The starting design is a 122-residue nanobody that sits with all three CDR loops against bacterial holo-[acyl-carrier-protein] synthase.

Target sequence: MIKSGLSIVETKEIETLKPLEKFFTKSEIEESKRKIQSLAGKLAGKKSFLIAAGINNVDILNKIEIKKRSSGKPYIKINDFSIKKNLEEKCISISISHIEKFAVAFCLIYDKKETGIP

Starting nanobody: QVQLQESGGGLVQAGGSLRLSCAKSGRLSLLDAMGWFRQAPGKEREFVAAIRKIDGSTNYADSVKGRFTILRDKGMNTAYLQMNSLEPEDTAVYYCAASLDFSLNEENFGFWGQGTQVTVSS

Here is the predicted structure of the unmutated complex.
């Protein structure tokens, strides 16, 4: 089964999110240097994940985190035990793009493939 | 925590008008759609109208098209349902709802108010 979520965040929306610590982890705030374009990307990514996962709870936004691999590709780190447990057998893919005053993110959640013997 | 509170319900004569309001409290600025549903006694809850934050686009149930208008304020802190040409069949408890998903699919509304009664008399 494949689940998906799409989110669009206007960068000025970040200015309404006070305090930032309710919506972002310390690591996210530090990595972004509090810049609204960077934070909008992280918010879009996290919202797309919530939509894909069917989670109707925005109070957990600071318990999930957008991180980057060395390649620059974003991924989500889940710090909430219940959510992590429920998704432990799933793969989560996130992409984030910016255009003008918006960030756009797409999330796919799908079943882990059994490891094949090549 | 996200809270939705309806107001503006009441008793009105057939042919009359009412405006319902739905105010949000908490961190609802993250929500991308708001809508209205209704439930008459002994019936299933049904979709009435929804509006998207990003572009203001709307969707309506066929039974209310041309009579009801969904509106929002600029920041989507309040959604309104203007109900004109009311009929006795519009009598129901009206619920405000909201969604993280801007697709306006009824099944994606995960935040709900307590409801407000609208009664339309002959």
């Amino acid at each position: 089964m494949i689940k998906s979520g799409l989110s669009i965040v206007e960068t000025k929306e970040i200015e309404t999110l006070k305090p930032l610590e309710k919506f972002f982890t310390k690591s996210e705030i530090e990595e972004s240097k509090r810049k609204i374009q960077s934070l909008a990307g992280k918010l879009a990514g996290k919202k797309s994940f919530l939509i894909a996962a069917g989670i109707n709870n925005v109070d957990i936004l600071n318990k999930i985190e957008i991180k980057k691999r060395s390649s620059g590709k974003p991924y989500i780190k889940i710090n909430d035990f219940s959510i992590k447990k429920n998704l432990e057998e799933k793969c989560i893919s996130i992409s984030i793009s910016h255009i003008e005053k918006f960030a756009v993110a797409f999330c796919l959640i799908y079943d882990k493939k059994e490891t094949g013997i090549p | 925590q996200v809270q939705l509170q309806e107001s503006g319900g009441g008793l009105v004569q057939a042919g009359g008008s009412l405006r319902l309001s739905c105010a949000k409290s908490g961190r609802l600025s993250l929500l991308d759609a708001m809508g209205w549903f209704r439930q008459a006694p002994g019936k299933e809850r049904e979709f009435v109208a929804a509006i998207r934050k990003i572009d203001g686009s709307t969707n309506y149930a066929d039974s209310v098209k041309g009579r009801f208008t969904i509106l929002r304020d600029k920041g989507m802190n309040t959604a309104y349902l203007q109900m004109n040409s009311l009929e006795p069949e519009d009598t129901a408890v009206y619920y405000c709802a909201a969604s993280l998903d801007f697709s306006l699919n009824e099944e994606n509304f995960g935040f709900w108010g307590q409801g407000t009664q609208v009664t339309v008399s002959s």

Every structure and binding effect described here is computed, not measured. Numbering runs sequentially along each chain, without an antibody scheme.

In CDR1, Arg27 rests on target Phe23, Leu30 lies in a hydrophobic patch, and Asp32 pairs with target Lys47. In CDR2, Lys53 pairs with target Glu13 and Ile54 touches target Phe102. In CDR3, Leu100 and Asp101 meet the target helix bearing Ile51, the binder's own Phe102 lies on a target strand, and Phe111 touches target Asn56. This is our first working design.

## Position 111

Binder Phe111 leans on target Asn56. Is the F111L mutant predicted to outperform the working design at binding?

Prediction: No, it underperforms badly. No reliable bound arrangement emerges, so we can only infer that leucine is a poor substitute for the broad, flat ring.

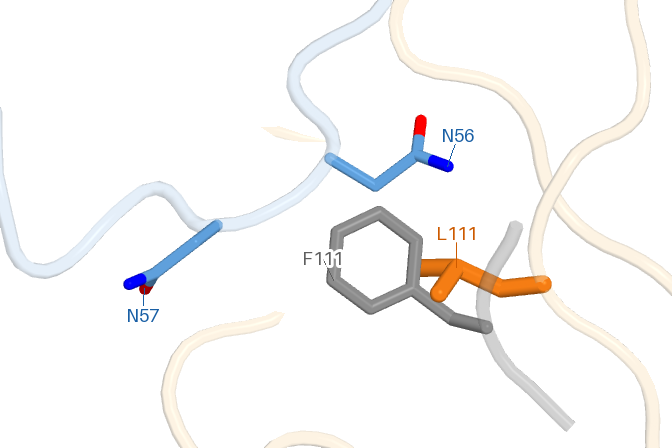
F111L beside target Asn56 and Asn57, with the old side chain gray, the new one orange and target residues blue. Dashes in these pictures mark polar contacts in a single prediction; the text goes by what most predictions agree on, which may be fewer bonds.

## Position 30

Binder Leu30 nestles among target Leu17, Phe23, Leu43 and Val58, while its backbone hydrogen-bonds to target Lys47. Does the L30K mutant retain less predicted affinity than the working design?

Prediction: Yes, far less. The binder cannot be placed with confidence, probably because burying a charge among hydrophobic residues is costly.

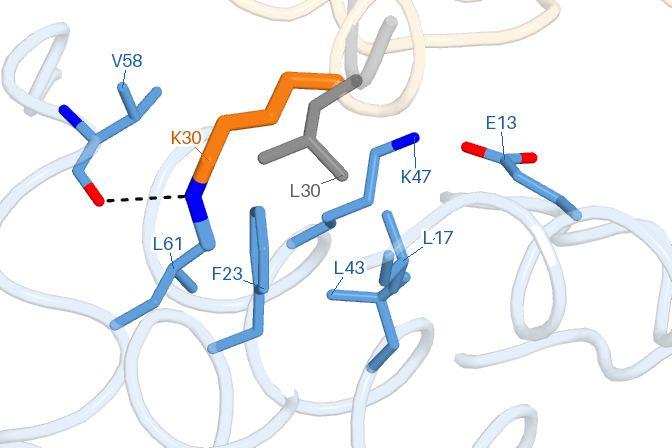
L30K among target Leu17, Phe23, Leu43, Lys47 and Val58.

## Positions 100 and 110

Binder Leu100 touches target Leu50, Ile51 and Val58, and Gly110 grazes target Asn56. If we introduce L100I and G110A, does modelled binding go down?

Prediction: Yes, it drops. Ile100 keeps the same partners, Ala110 meets target Asn56, and binder Leu30 gains target Leu61. These contacts do not explain the loss.

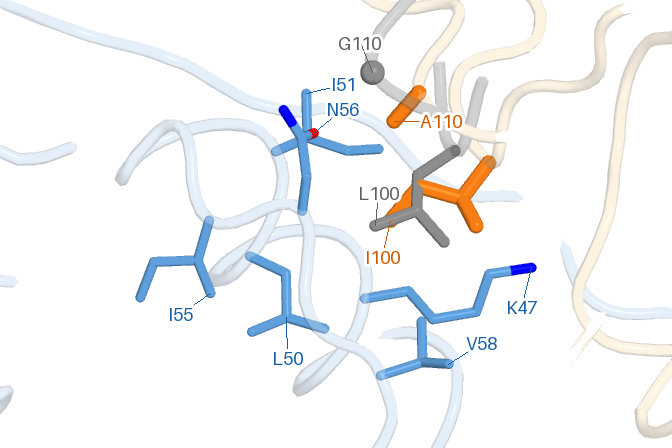
L100I and G110A near target Leu50, Ile51, Asn56 and Val58.

## Positions 28 and 30

Binder Leu28 has no lasting target contact, whereas Leu30 occupies the patch around target Phe23. True or false: L28F with L30I is predicted to favor binding.

Prediction: True, and this mutant becomes the working design. Phe28 also lacks a steady partner. Ile30 gives up target Leu17 and lies against target Lys47, keeping the backbone hydrogen bond, while binder Arg27 and Phe111 both reach target Val58. Isoleucine may seat the loop better, but neither replacement can be credited alone.

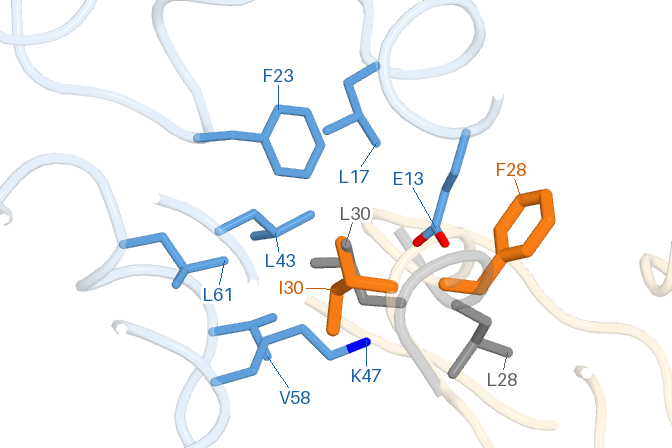
L30I and L28F with target Leu17, Phe23, Leu43, Lys47 and Val58.

## Positions 54 and 100

Binder Ile54 now touches target Ile8 and Phe102, and Leu100 covers target Leu50, Ile51 and Val58. Do I54L and L100G disrupt the predicted association?

Prediction: Yes, severely. No convincing complex forms in the model. Glycine removes the whole side chain, plausibly leaving a hydrophobic gap, though I54L may contribute.

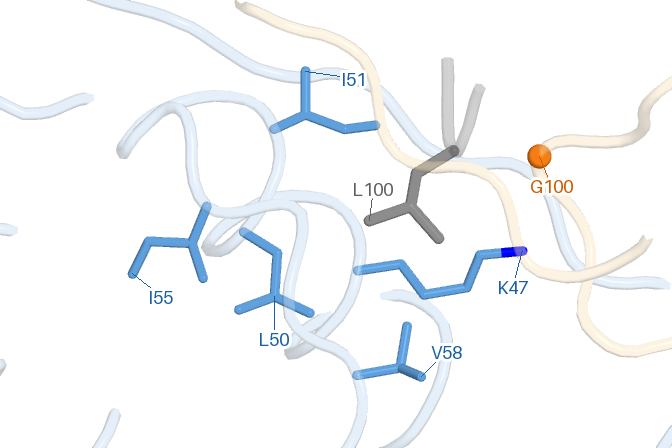
L100G beside target Leu50, Ile51 and Val58.

## Positions 53 and 100

Binder Lys53 forms a salt bridge with target Glu13, and Leu100 sits on the nonpolar surface around target Leu50. Should we expect the mutant with K53H and L100K to outperform the working design?

Prediction: No, it falls far short, and its placement is uncertain. Histidine is shorter than lysine and mostly neutral, so it may lose the bridge, while Lys100 brings charge to an oily surface. Either could be responsible.

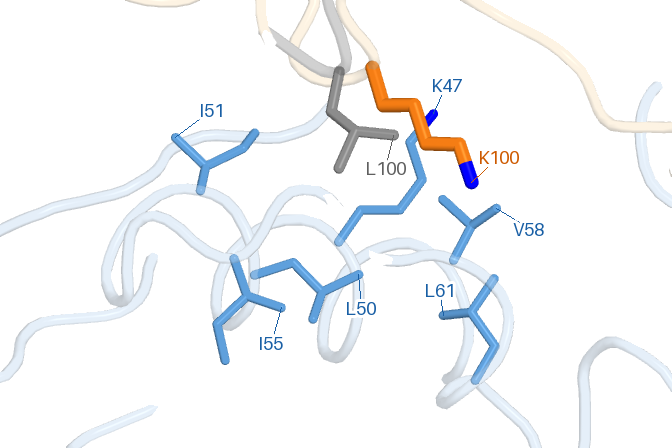
L100K, laid onto the earlier design's pose, near target Lys47, Leu50, Ile51 and Val58.

## Positions 29 and 32

Binder Ser29 skims target Thr16 and Leu17, and Asp32 makes a salt bridge with target Lys47. Does the mutant with S29T and D32F retain less computed affinity?

Prediction: Yes, much less, with no dependable bound structure. A bulky ring may fit poorly where a polar group met the lysine, although S29T cannot be ruled out.

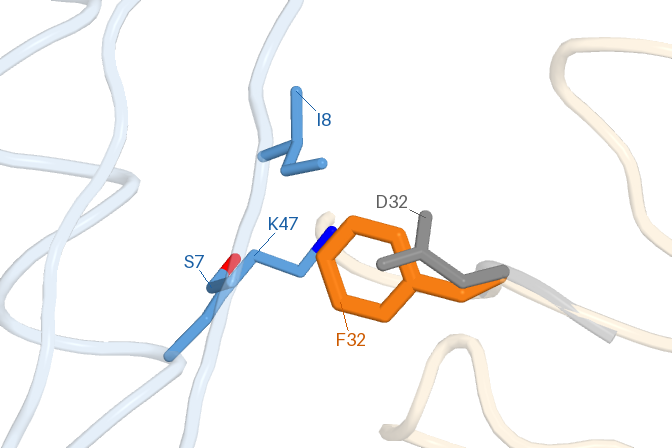
D32F, laid onto the earlier design's pose, near target Ser7, Ile8 and Lys47.

## Position 32

Binder Asp32 offers its negative charge to target Lys47. If we introduce D32S, does predicted binding go down?

Prediction: No, it goes up, and D32S joins the working design. Ser32 hydrogen-bonds to target Lys47, and binder Ile30 picks up target Leu61. A small hydroxyl may satisfy the lysine while costing less to strip of water than a carboxylate does. A salt bridge is not automatically the better contact.

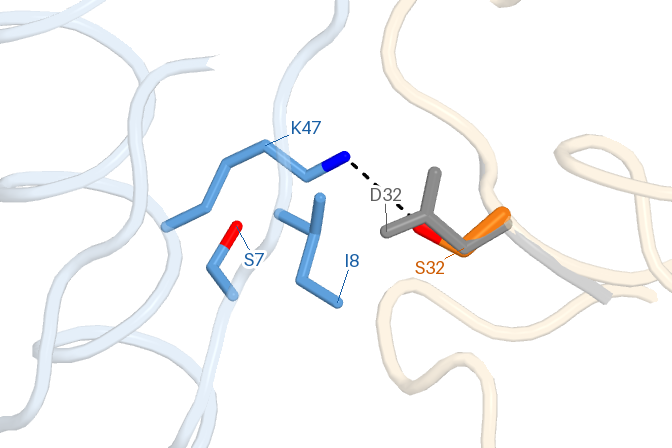
D32S beside target Ser7, Ile8 and Lys47.

## Positions 27 and 111

Binder Arg27 now lies along target Lys22, Phe23, Val58 and Asp59, hydrogen-bonding to the Lys22 backbone and forming a salt bridge with Asp59. Binder Phe111 touches target Asn56 and Val58. True or false: R27G with F111W would favor binding in the model.

Prediction: False; the pair disfavors it. Trp111 keeps both partners, but Gly27 holds none, making the missing side chain the likelier cause.

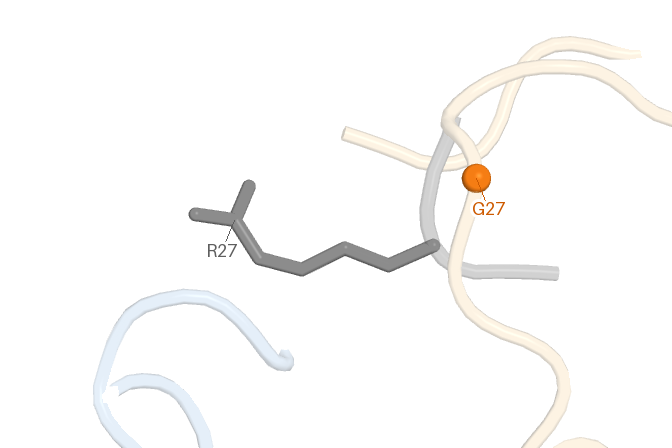
R27G, with the old binder laid onto the new pose and no target residue close enough to draw.

## Positions 101 and 102

Binder Asp101 touches target Ile51, and binder Phe102 covers target Leu6 and Ile8. Are D101E and F102R expected to disrupt association?

Prediction: Yes, strongly. Glu101 stays on target Ile51, but Arg102 keeps only target Ile8, and binder Leu100 loses target Val58. The nonpolar strand probably suits a ring better than a charged chain, though the two replacements are not separated.

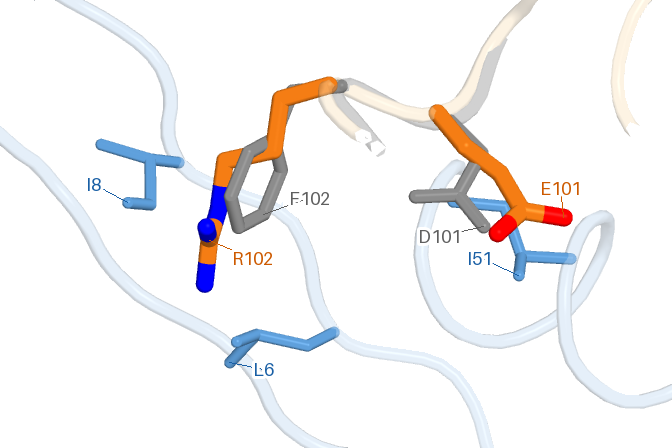
F102R and D101E against target Leu6, Ile8 and Ile51.

## Positions 30 and 110

Binder Ile30 contacts target Phe23, Leu43, Val58 and Leu61, while Gly110 hardly reaches target Asn56. Does the mutant with I30L and G110F outperform the working design in predicted binding?

Prediction: No, it underperforms by a wide margin. Leu30 keeps the same contacts. Phe110 meets target Gly54, Ile55 and Asn56, with a backbone hydrogen bond to the last, and binder Arg27 gains a hydrogen bond to the target Val58 backbone. Added contacts cannot explain the loss; perhaps CDR3 needs glycine's flexibility.

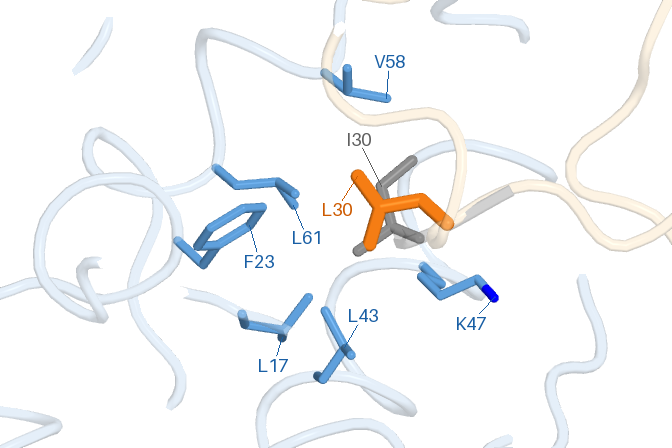
I30L among target Phe23, Leu43, Val58 and Leu61.

## Positions 27 and 110

Binder Arg27 spans target Lys22, Phe23, Val58 and Asp59, and Gly110 brushes target Asn56. Does the mutant with R27A and G110Y retain less modelled affinity?

Prediction: Yes, far less. Ala27 keeps only target Phe23, and Tyr110 rests on target Asn56. Lost reach at one position and added bulk at the other may both matter.

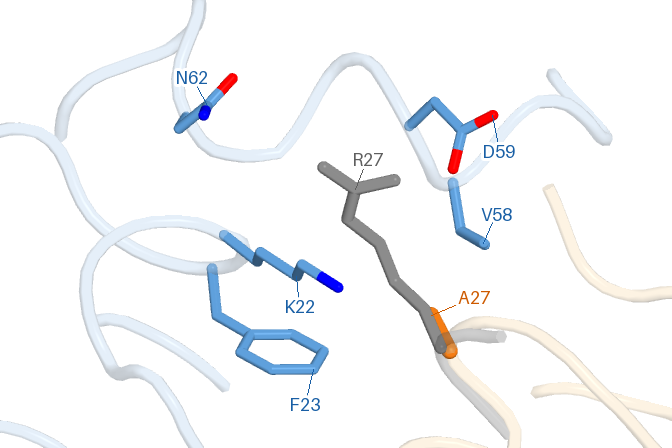
R27A near target Lys22, Phe23, Val58 and Asp59.

## Positions 32 and 110

Binder Ser32 hydrogen-bonds to target Lys47, and Gly110 sits at the edge of target Asn56. If we introduce S32D and G110F, does computed binding go down?

Prediction: Yes, sharply. The salt bridge returns, Phe110 touches target Gly54 and Asn56, and binder Ile30 shifts its packing from target Leu61 to Lys47. Undoing D32S probably costs something, and the ring may add to that cost.

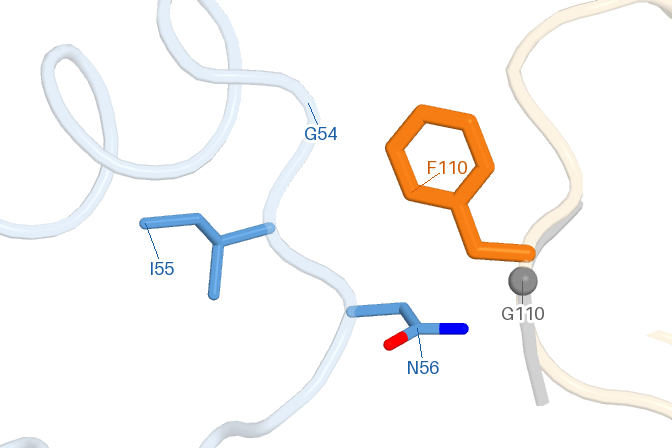
G110F beside target Gly54, Ile55 and Asn56.

## Phenylalanine at position 100

Binder Leu100 fits against target Leu50, Ile51 and Val58. True or false: the larger hydrophobic side chain of L100F is predicted to favor binding.

Prediction: False; it greatly disfavors binding. Phe100 keeps those partners and adds target Asn56, so lost contact is no explanation. The rigid ring may simply be a poor shape for this site.

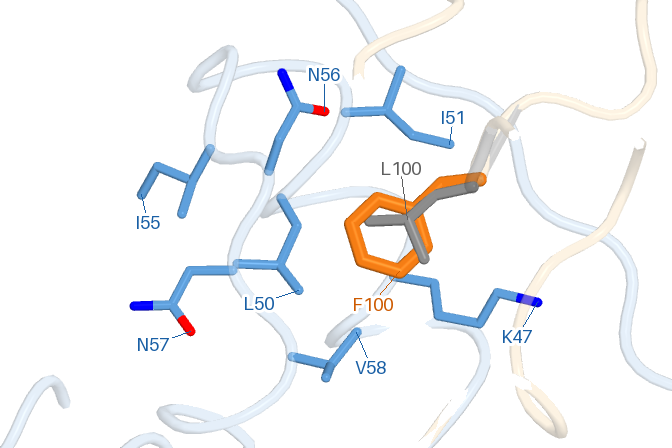
L100F against target Leu50, Ile51, Asn56 and Val58.

## Positions 27 and 102

Binder Arg27 makes polar bonds to target Lys22 and Asp59, and binder Phe102 rests on target Leu6 and Ile8. Do R27H and F102V disrupt the modelled association?

Prediction: Yes, association is disrupted. His27 touches target Lys22, Phe23 and Val58 without those bonds, and Val102 finds no stable partner. Valine seems too short to reach the strand, though both replacements may contribute.

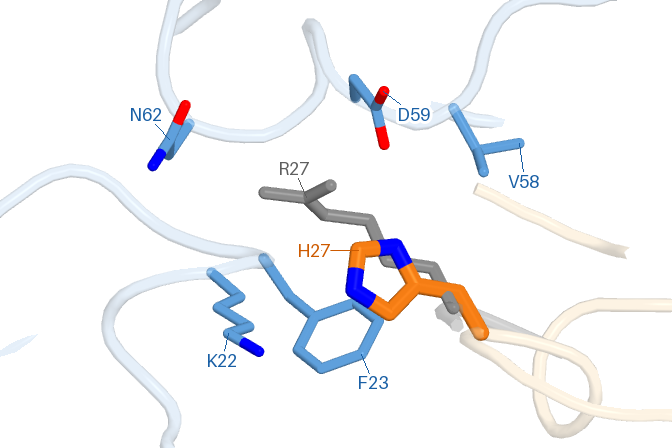
R27H near target Lys22, Phe23, Val58 and Asp59.

## Positions 27 and 108

Binder Arg27 bonds to the target Lys22 backbone and pairs with target Asp59, while Asn108 has no regular partner. Is the mutant with R27Q and N108R predicted to outperform the working design?

Prediction: Yes, it outperforms, and both replacements are carried forward. Gln27 loses the salt bridge but keeps the hydrogen bond and its contact with target Phe23 and Val58. Arg108 hydrogen-bonds to the target Ser4 backbone and lies on target Ile51. This new foothold may offset binder Ile30 losing target Leu61 and binder Leu100 losing target Val58, but neither replacement is tested alone.

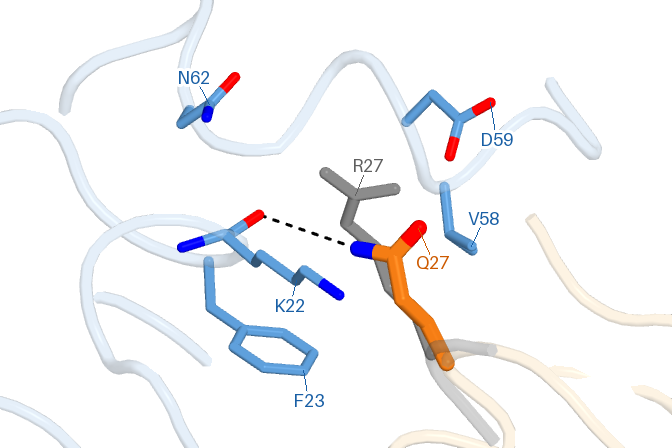
R27Q near target Lys22, Phe23, Val58 and Asp59.

## Glycine at position 100

Binder Leu100 now touches just target Leu50 and Ile51. Does the L100G mutant retain less predicted affinity than the new working design?

Prediction: Yes, far less, and no trustworthy placement remains. With no accompanying replacement, the loss traces to this position, probably through missing hydrophobic packing or a looser loop.

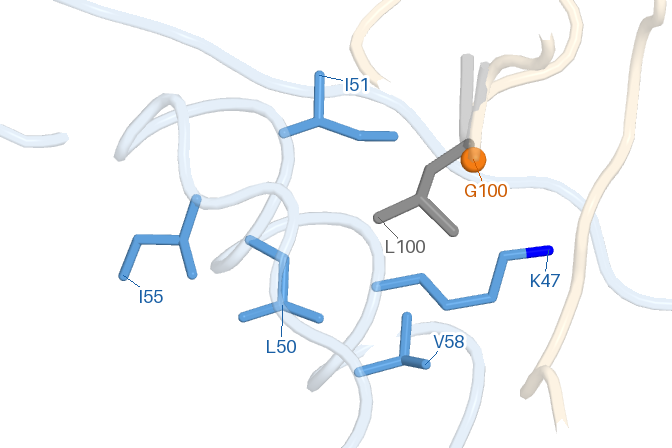
L100G, laid onto the earlier design's pose, near target Leu50, Ile51 and Val58.

## Isoleucine at position 100

Binder Leu100 still rests on target Leu50 and Ile51. If we introduce L100I, which keeps the size but moves the branch, does modelled binding go down?

Prediction: Yes, it drops. Ile100 has the same partners, so the contacts leave this unexplained. Branching next to the backbone may fit less comfortably.

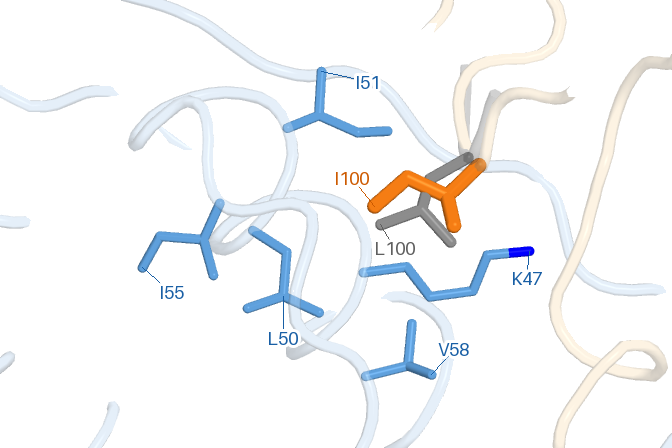
L100I near target Leu50, Ile51 and Val58.

## What this target wants

The best design overall carries R27Q, L28F, L30I, D32S and N108R. It is predicted to bind far better than the start, through a confidently modelled interface.

Final nanobody: QVQLQESGGGLVQAGGSLRLSCAKSGQFSILSAMGWFRQAPGKEREFVAAIRKIDGSTNYADSVKGRFTILRDKGMNTAYLQMNSLEPEDTAVYYCAASLDFSLNEERFGFWGQGTQVTVSS

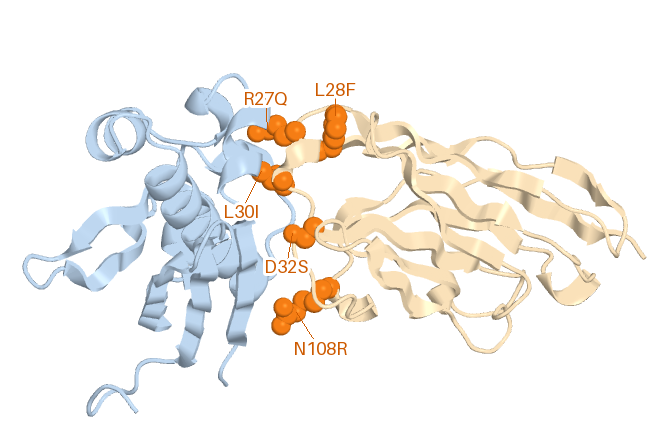
The whole final complex, with the target pale blue, the binder pale orange and side chains that differ from the start as orange spheres.

The predictions favor well-fitted hydrophobic anchors. Binder position 100 prefers leucine against target Leu50 and Ile51, since glycine, phenylalanine and even isoleucine each fare worse alone. Mutants with paired replacements suggest an aliphatic residue such as isoleucine at 30, against target Phe23, Leu43 and Val58, and phenylalanine at 102, over target Leu6 and Ile8. Phenylalanine is also favored at 111, on target Asn56 and Val58. Binder Ile54 adds packing on target Ile8 and Phe102, as binder Asp101 does on target Ile51.

Around these anchors, the predictions favor hydrogen bonds: a small serine at 32 for target Lys47 and, as a pair, Gln27 and Arg108 reaching the target backbone at Lys22 and Ser4. The binder's framework Gln1 also hydrogen-bonds to target Asn56, Val58 and Asp59.

They argue against charge at binder positions 30, 100 and 102, a bulky ring at 32, and replacing Gly110, although of these only the charge at 30 is tested alone. Throughout, predicted binding appears to reward fit more than extra bulk or extra salt bridges.